The surface this nanobody covered on its target, a MoaD/ThiS family protein, took in a stretch near the N-terminus, the exposed side of some strands with their neighbouring loops, and the C-terminal tail. Every structure and every change in binding here came from a computational model, and none was measured.

The target: MADVKLPAAFHVLTGGRKKLPVEGDSVREVLVGLDRECPGVLDRLMDKEGSVKRYVNVYRNDSDIRELAGLETTVANDDVIWIVPAVAGGSGA

The starting nanobody: QVQLVESGGGLVQAGGSLRLSCAASGYTSSIAYMGWFRQAPGKEREGVAAMYIDVGLILYADSVKGRFTISRDKGKNTVYLQMDSLKPEDTATYYCAARLEGGMDPEDVQWGQGTQVTVSS

Predicted complex (target, then binder):
Amino acid sequence: MADVKLPAAFHVLTGGRKKLPVEGDSVREVLVGLDRECPGVLDRLMDKEGSVKRYVNVYRNDSDIRELAGLETTVANDDVIWIVPAVAGGSGA
Amino acid sequence: QVQLVESGGGLVQAGGSLRLSCAASGYTSSIAYMGWFRQAPGKEREGVAAMYIDVGLILYADSVKGRFTISRDKGKNTVYLQMDSLKPEDTATYYCAARLEGGMDPEDVQWGQGTQVTVSS
């Protein structure tokens, strides 16, 4: 079971919870499980093609999943999944 | 609207240290993120260190990991970047950035004016 950490922008959907334990063997499964617990979370995280929105970053522990296997990145017990806004305003900001 | 004031830049010899400060004011809600970016001439701005205060995540660029430390003054919205073992390739303008709670839009990030760090051989 992984701990999912969420920014304040999601607190209306989580009932104010900043972290939730979620089952899943991959980041994809964890995010699906998170939406099952808190309906609407996936709509804020994912585009309609099933990819993470470009202004959202997802980390497993301290590694950006884009540098790993993306949504198929494996998740072990006691892993922390961080959902945070992307900070850079794009190239040439 | 958040105002960010950076300080602590300067000229230092390779192997030396500097400490940058960024004080935030004028905010109407809690700050969710403060971090440091840098830009060298002719290069794109890059992230150096990030503190996601609302979730408790601290991140560093691989190029500075083990040499730079981001920290925050409790009770104030002032963030510091301790830069040790400085190298000439660390020469850049360093910018502070901040985001308030509640937003996910990249356009909601506020930027400081920048402070110059120059590391000589």

Residues are numbered sequentially along each chain, with no antibody scheme. We will compare each mutant with the incumbent, the best design up to that point.

## Mutant 1: Y33W

We begin in CDR1 with Y33W, where the binder's Tyr33 rested against target Val87. With this edit, binding was expected to decrease.

Tryptophan still met Val87, and binder Asp54 gained a salt bridge to target Lys18, but the binder's Val109 and Glu101 lost their contacts. The larger ring probably crowded the fit.

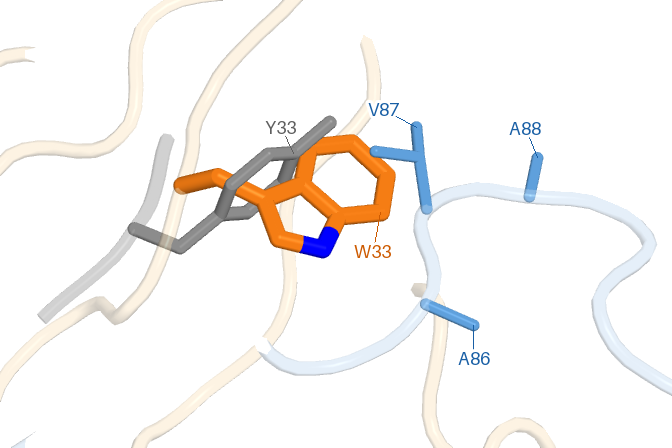
Y33W beside target Ala86, Val87 and Ala88, with the old side chain gray, the new one orange and the target's residues blue. Here and below, any dashes link polar atoms that lie close in one sampled model; a bond that most other predictions lack is treated as absent in the text.

## Mutant 2: M104Y

In CDR3, M104Y replaced a methionine lying against target Ala9, Phe10 and Pro85. The mutant was predicted to perform about like the incumbent, which stayed.

Tyrosine kept those partners, and the binder's framework reached target Gly89. Apparently either large side chain could cover this greasy patch.

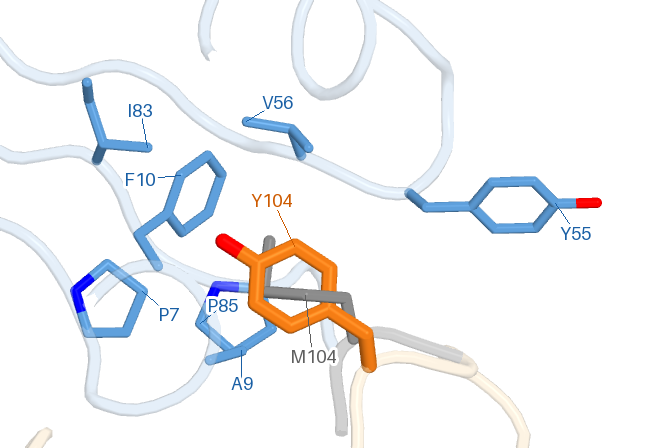
M104Y with target Ala9, Phe10, Tyr55 and Pro85.

## Mutant 3: V55I

V55I lengthened a CDR2 valine nestled against target Leu6, Pro7 and Trp82. Put simply, the binder was predicted to stick less tightly.

Isoleucine kept Trp82 and reached Val84, but left Leu6 and Pro7. One extra carbon seems to have been too much for that niche.

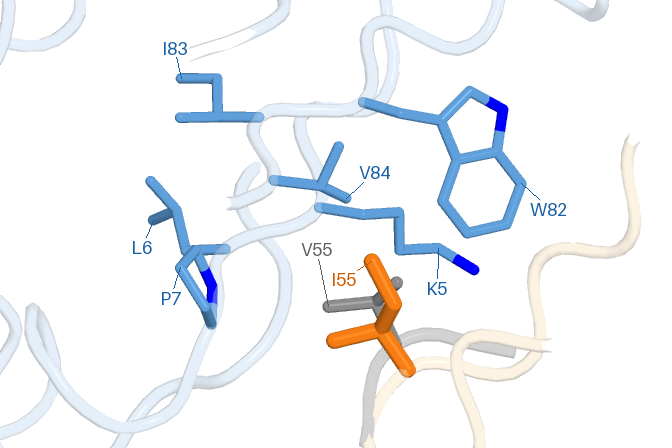
V55I with target Leu6, Pro7, Trp82 and Val84.

## Mutant 4: R99K

R99K altered a CDR3 arginine that leaned on target Pro85 and hydrogen-bonded to the backbone of Ala86. Carrying it, the modelled complex appeared more stable, and this became the incumbent.

Lysine kept Pro85 and gave up the hydrogen bond. Meanwhile, framework residues Phe37 and Arg45 met target Gly89, with Arg45 bonding to its backbone. Perhaps the slimmer side chain, still positive, let the tail settle against the nanobody.

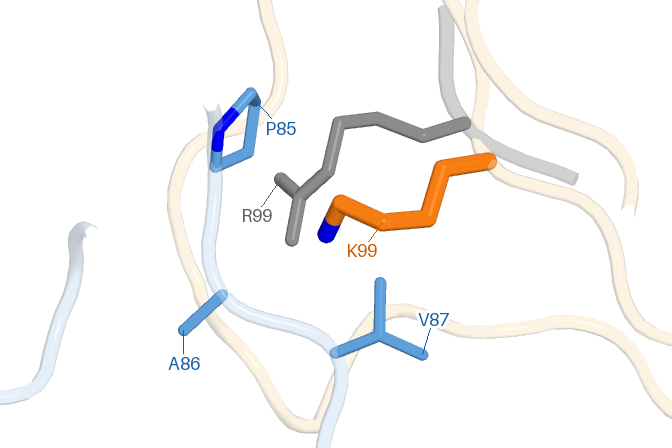
R99K with target Pro85, Ala86 and Val87.

## Mutant 5: Y33W

Y33W returned, now alongside Lys99, again replacing the tyrosine against target Val87. Binding was expected to fall far below the incumbent's.

Tryptophan kept Val87 and hydrogen-bonded to the backbone of Ala86, but the whole binder shifted. Its Arg45 lost target Gly89, and its Leu59 lost target Asp62. The bulkier ring seemed to fit only at the expense of contacts elsewhere.

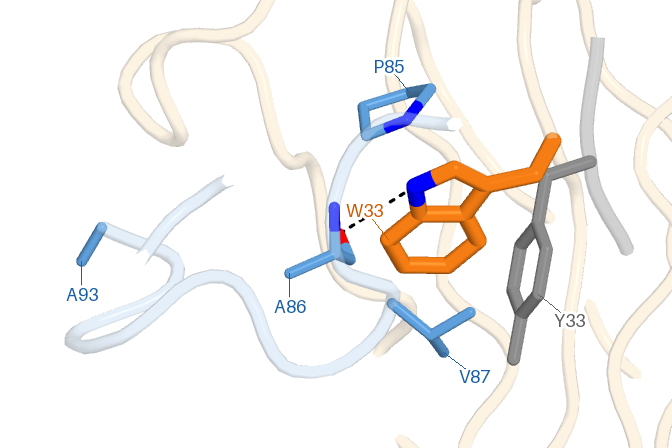
Y33W with target Pro85, Ala86 and Val87.

## Mutant 6: D54G

D54G removed a CDR2 side chain that, in the incumbent, only brushed target Pro7 and Ala8. Predicted performance was about level, so we keep the aspartate.

Glycine made no lasting contact. Elsewhere, binder Asp105 gained a salt bridge to target Arg54 while some packing was lost. The aspartate was probably contributing little.

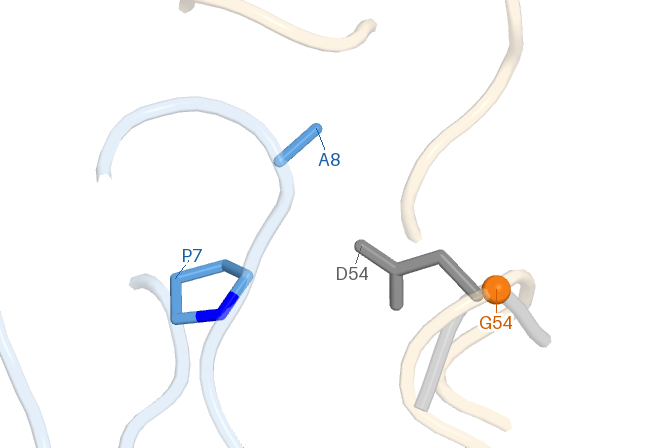
D54G with target Pro7 and Ala8.

## Mutant 7: K99V

K99V put a short, branched residue in place of the lysine against target Pro85. In the model, this binder stuck far less tightly.

Valine merely grazed Val87, and the binder's Pro106 lost target Ala86 and Ala88, including a backbone hydrogen bond. Losing lysine's reach and charge may have unsettled CDR3 along the tail.

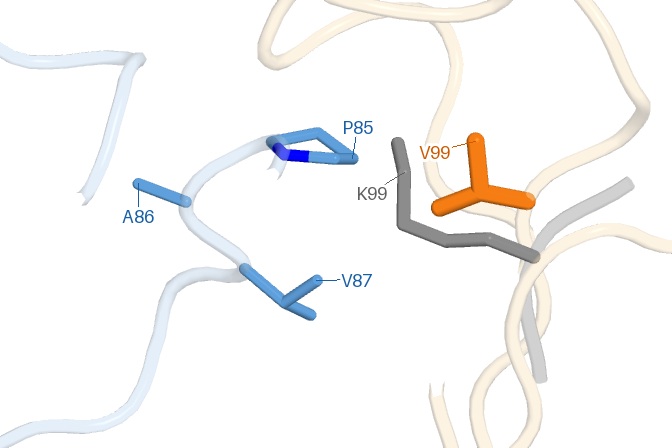
K99V with target Pro85, Ala86 and Val87.

## Mutant 8: E101P

E101P changed a CDR3 glutamate that touched target Ala8. The predicted complex appeared less stable than the incumbent's.

Proline found no steady partner, and binder Arg45 lost its hydrogen bond to target Gly89. Proline restricts the backbone, so it may have bent the loop unfavourably.

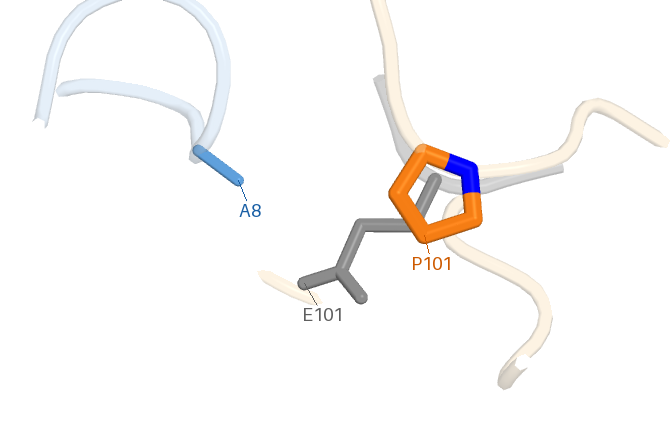
E101P with target Ala8.

## Mutant 9: L59G

L59G stripped the side chain from the binder's Leu59, which lay against the target's Tyr59 and Asp62. Binding was expected to decrease.

Glycine hardly reached either one. New backbone hydrogen bonds formed nearby, but apparently could not replace leucine's nonpolar cover over the aromatic ring.

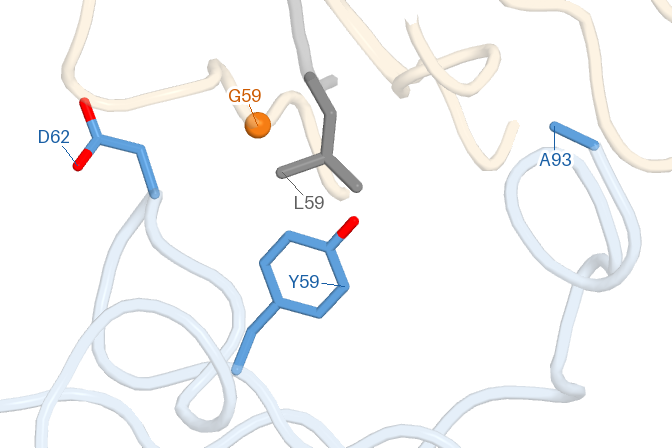
L59G with target Tyr59 and Asp62.

## Mutant 10: K99E

K99E reversed the charge of the binder residue resting on target Pro85. This mutant was predicted to underperform the incumbent by a wide margin.

The model could not place the binder with confidence, leaving no contacts to interpret. A preference for positive charge here is plausible, although lysine had shown no salt bridge to the target.

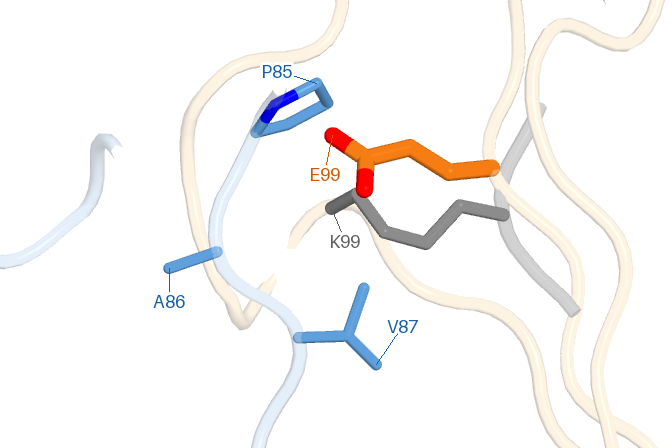
K99E with target Pro85, Ala86 and Val87.

## Mutant 11: G56S

G56S added a small side chain to a CDR2 glycine that just skimmed target Trp82. The prediction was a looser hold on the target.

Serine touched Trp82 just as lightly, while neighbouring binder Leu57 lost target Tyr59. The loop may need a backbone shape that glycine adopts more easily.

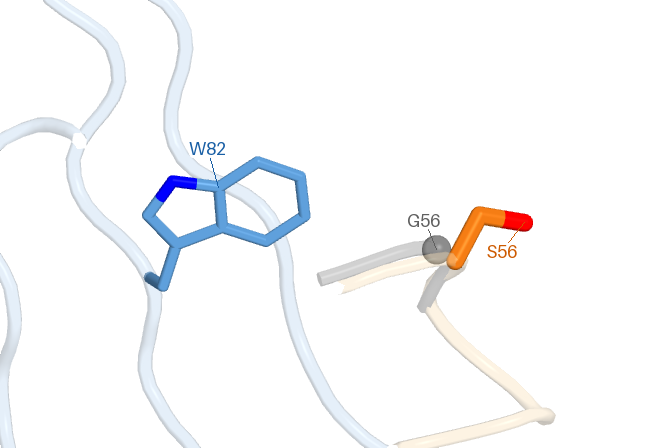
G56S with target Trp82.

## Mutant 12: K99Y

K99Y set an aromatic ring where lysine met target Pro85. With it, the computed complex looked less stable.

Tyrosine reached both Pro85 and Val87, yet binder Arg45 and Pro106 lost their hydrogen bonds to the tail. A rigid, neutral ring seemed to preserve local packing while disturbing the grip farther along.

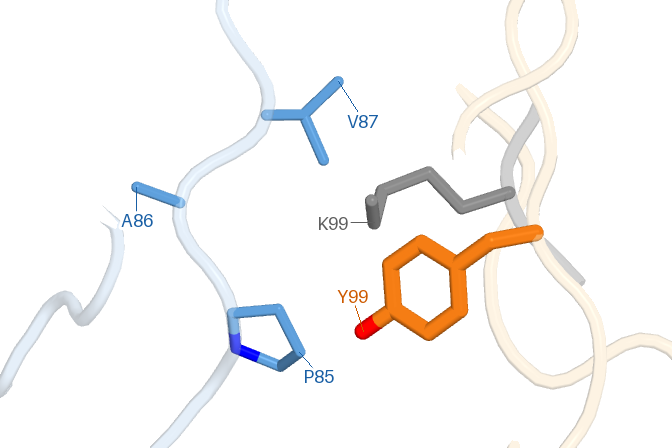
K99Y with target Pro85, Ala86 and Val87.

## Mutant 13: Y33N

Y33N swapped the ring against target Val87 for a small polar amide. Binding was expected to drop sharply.

No reliable placement of the binder emerged. Taken with the tryptophan mutants, this suggests that Val87 wanted a nonpolar face of about tyrosine's size.

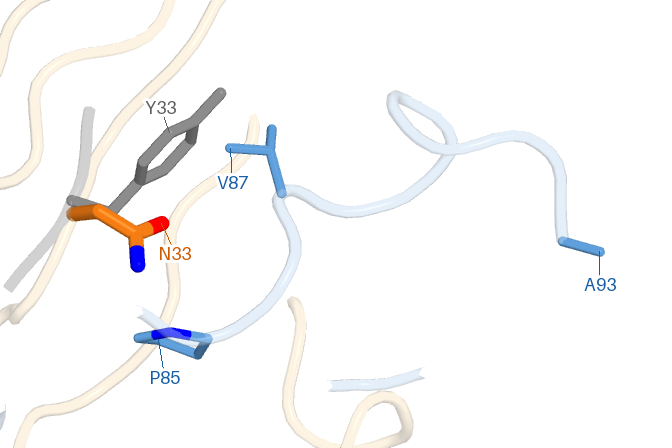
Y33N with target Pro85 and Val87.

## Mutant 14: P106L

P106L replaced a CDR3 proline that contacted target Tyr55, Ala86 and Ala88, and shared a backbone hydrogen bond with Ala88. The mutant was predicted to underperform the incumbent.

Leucine retained Tyr55 and Ala86 but lost Ala88, and framework Arg45 and Trp111 let go of target Gly89. Proline's compact ring probably held the backbone in position to pair with the tail.

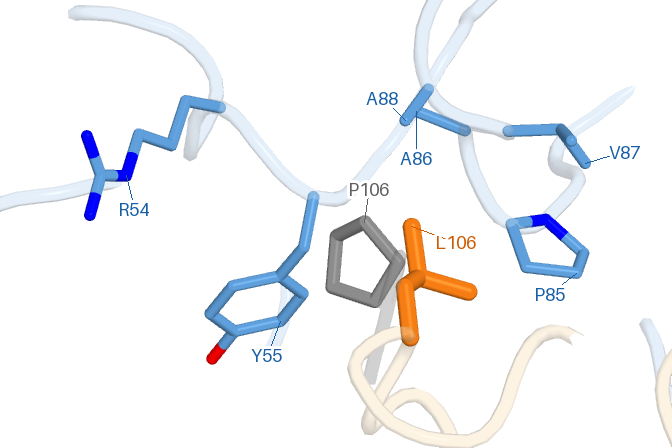
P106L with target Tyr55, Ala86 and Ala88.

## Mutant 15: L59D

L59D brought a negative charge to the binder position facing target Tyr59 and Asp62. The modelled binder stuck less tightly.

Aspartate touched and hydrogen-bonded to Tyr59 but lost Asp62, which may have repelled it. Binder Tyr52 and Arg45 also lost hydrogen bonds. As with glycine, giving up leucine's nonpolar bulk seemed costly.

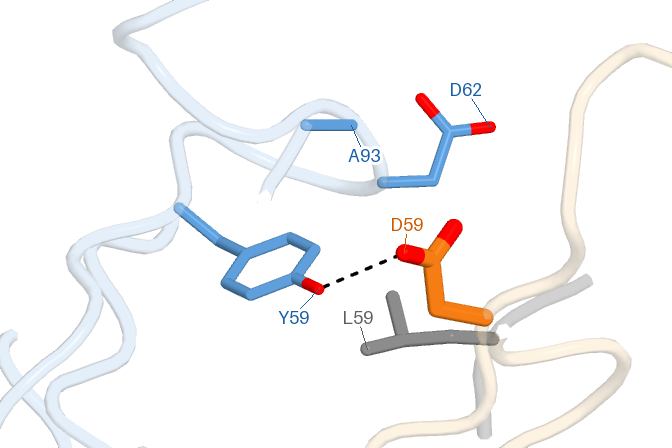
L59D with target Tyr59 and Asp62.

## Mutant 16: M104Y

M104Y came back, this time with Lys99 present and the methionine touching target Ala9 and Pro85. The predicted complex appeared more stable, making this the new incumbent.

Tyrosine left those partners for target Tyr55, and binder Tyr52 gained Val87, though a few contacts elsewhere were lost. Pairing two aromatic side chains may have helped. The same edit had been neutral alongside Arg99, so its value apparently depended on its surroundings.

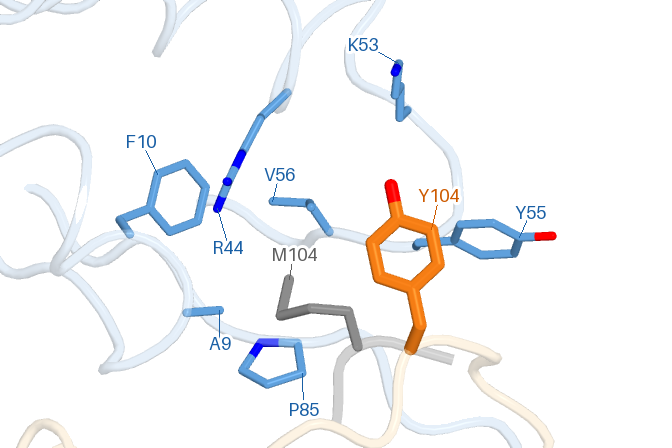
M104Y with target Ala9, Phe10, Tyr55 and Pro85.

## What the target wants

The best design overall carried R99K and M104Y. It was predicted to bind far better than the start, with moderate confidence in the modelled interface.

Its sequence: QVQLVESGGGLVQAGGSLRLSCAASGYTSSIAYMGWFRQAPGKEREGVAAMYIDVGLILYADSVKGRFTISRDKGKNTVYLQMDSLKPEDTATYYCAAKLEGGYDPEDVQWGQGTQVTVSS

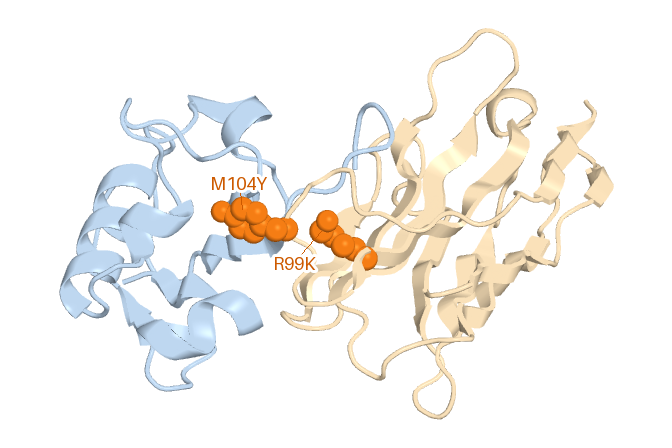
The whole final complex, with the target pale blue, the binder pale orange and the side chains changed by R99K and M104Y as orange spheres.

The predictions favor a binder that cradles the target from Pro85 into the tail. On the binder, that means tyrosine at 33 against Val87, a slender, positive lysine at 99 against Pro85, and proline at 106 pairing with the backbone of Ala88. With Lys99 in place, they favor tyrosine at 104, facing target Tyr55. Binder Tyr52 and framework residues Phe37, Arg45 and Trp111 also lined this stretch, but were never varied.

In CDR2, they favor valine at 55 against target Pro7 and Trp82, glycine at 56, and leucine at 59 over target Tyr59. Position 54 tolerated losing its side chain.

They argue against a larger ring or a small polar residue at 33, extra bulk at 55 or 56, glycine or aspartate at 59, a short, acidic or aromatic residue at 99, proline at 101 and leucine at 106. Above all, a new local contact was often a poor trade when the hold on the target's tail loosened with it.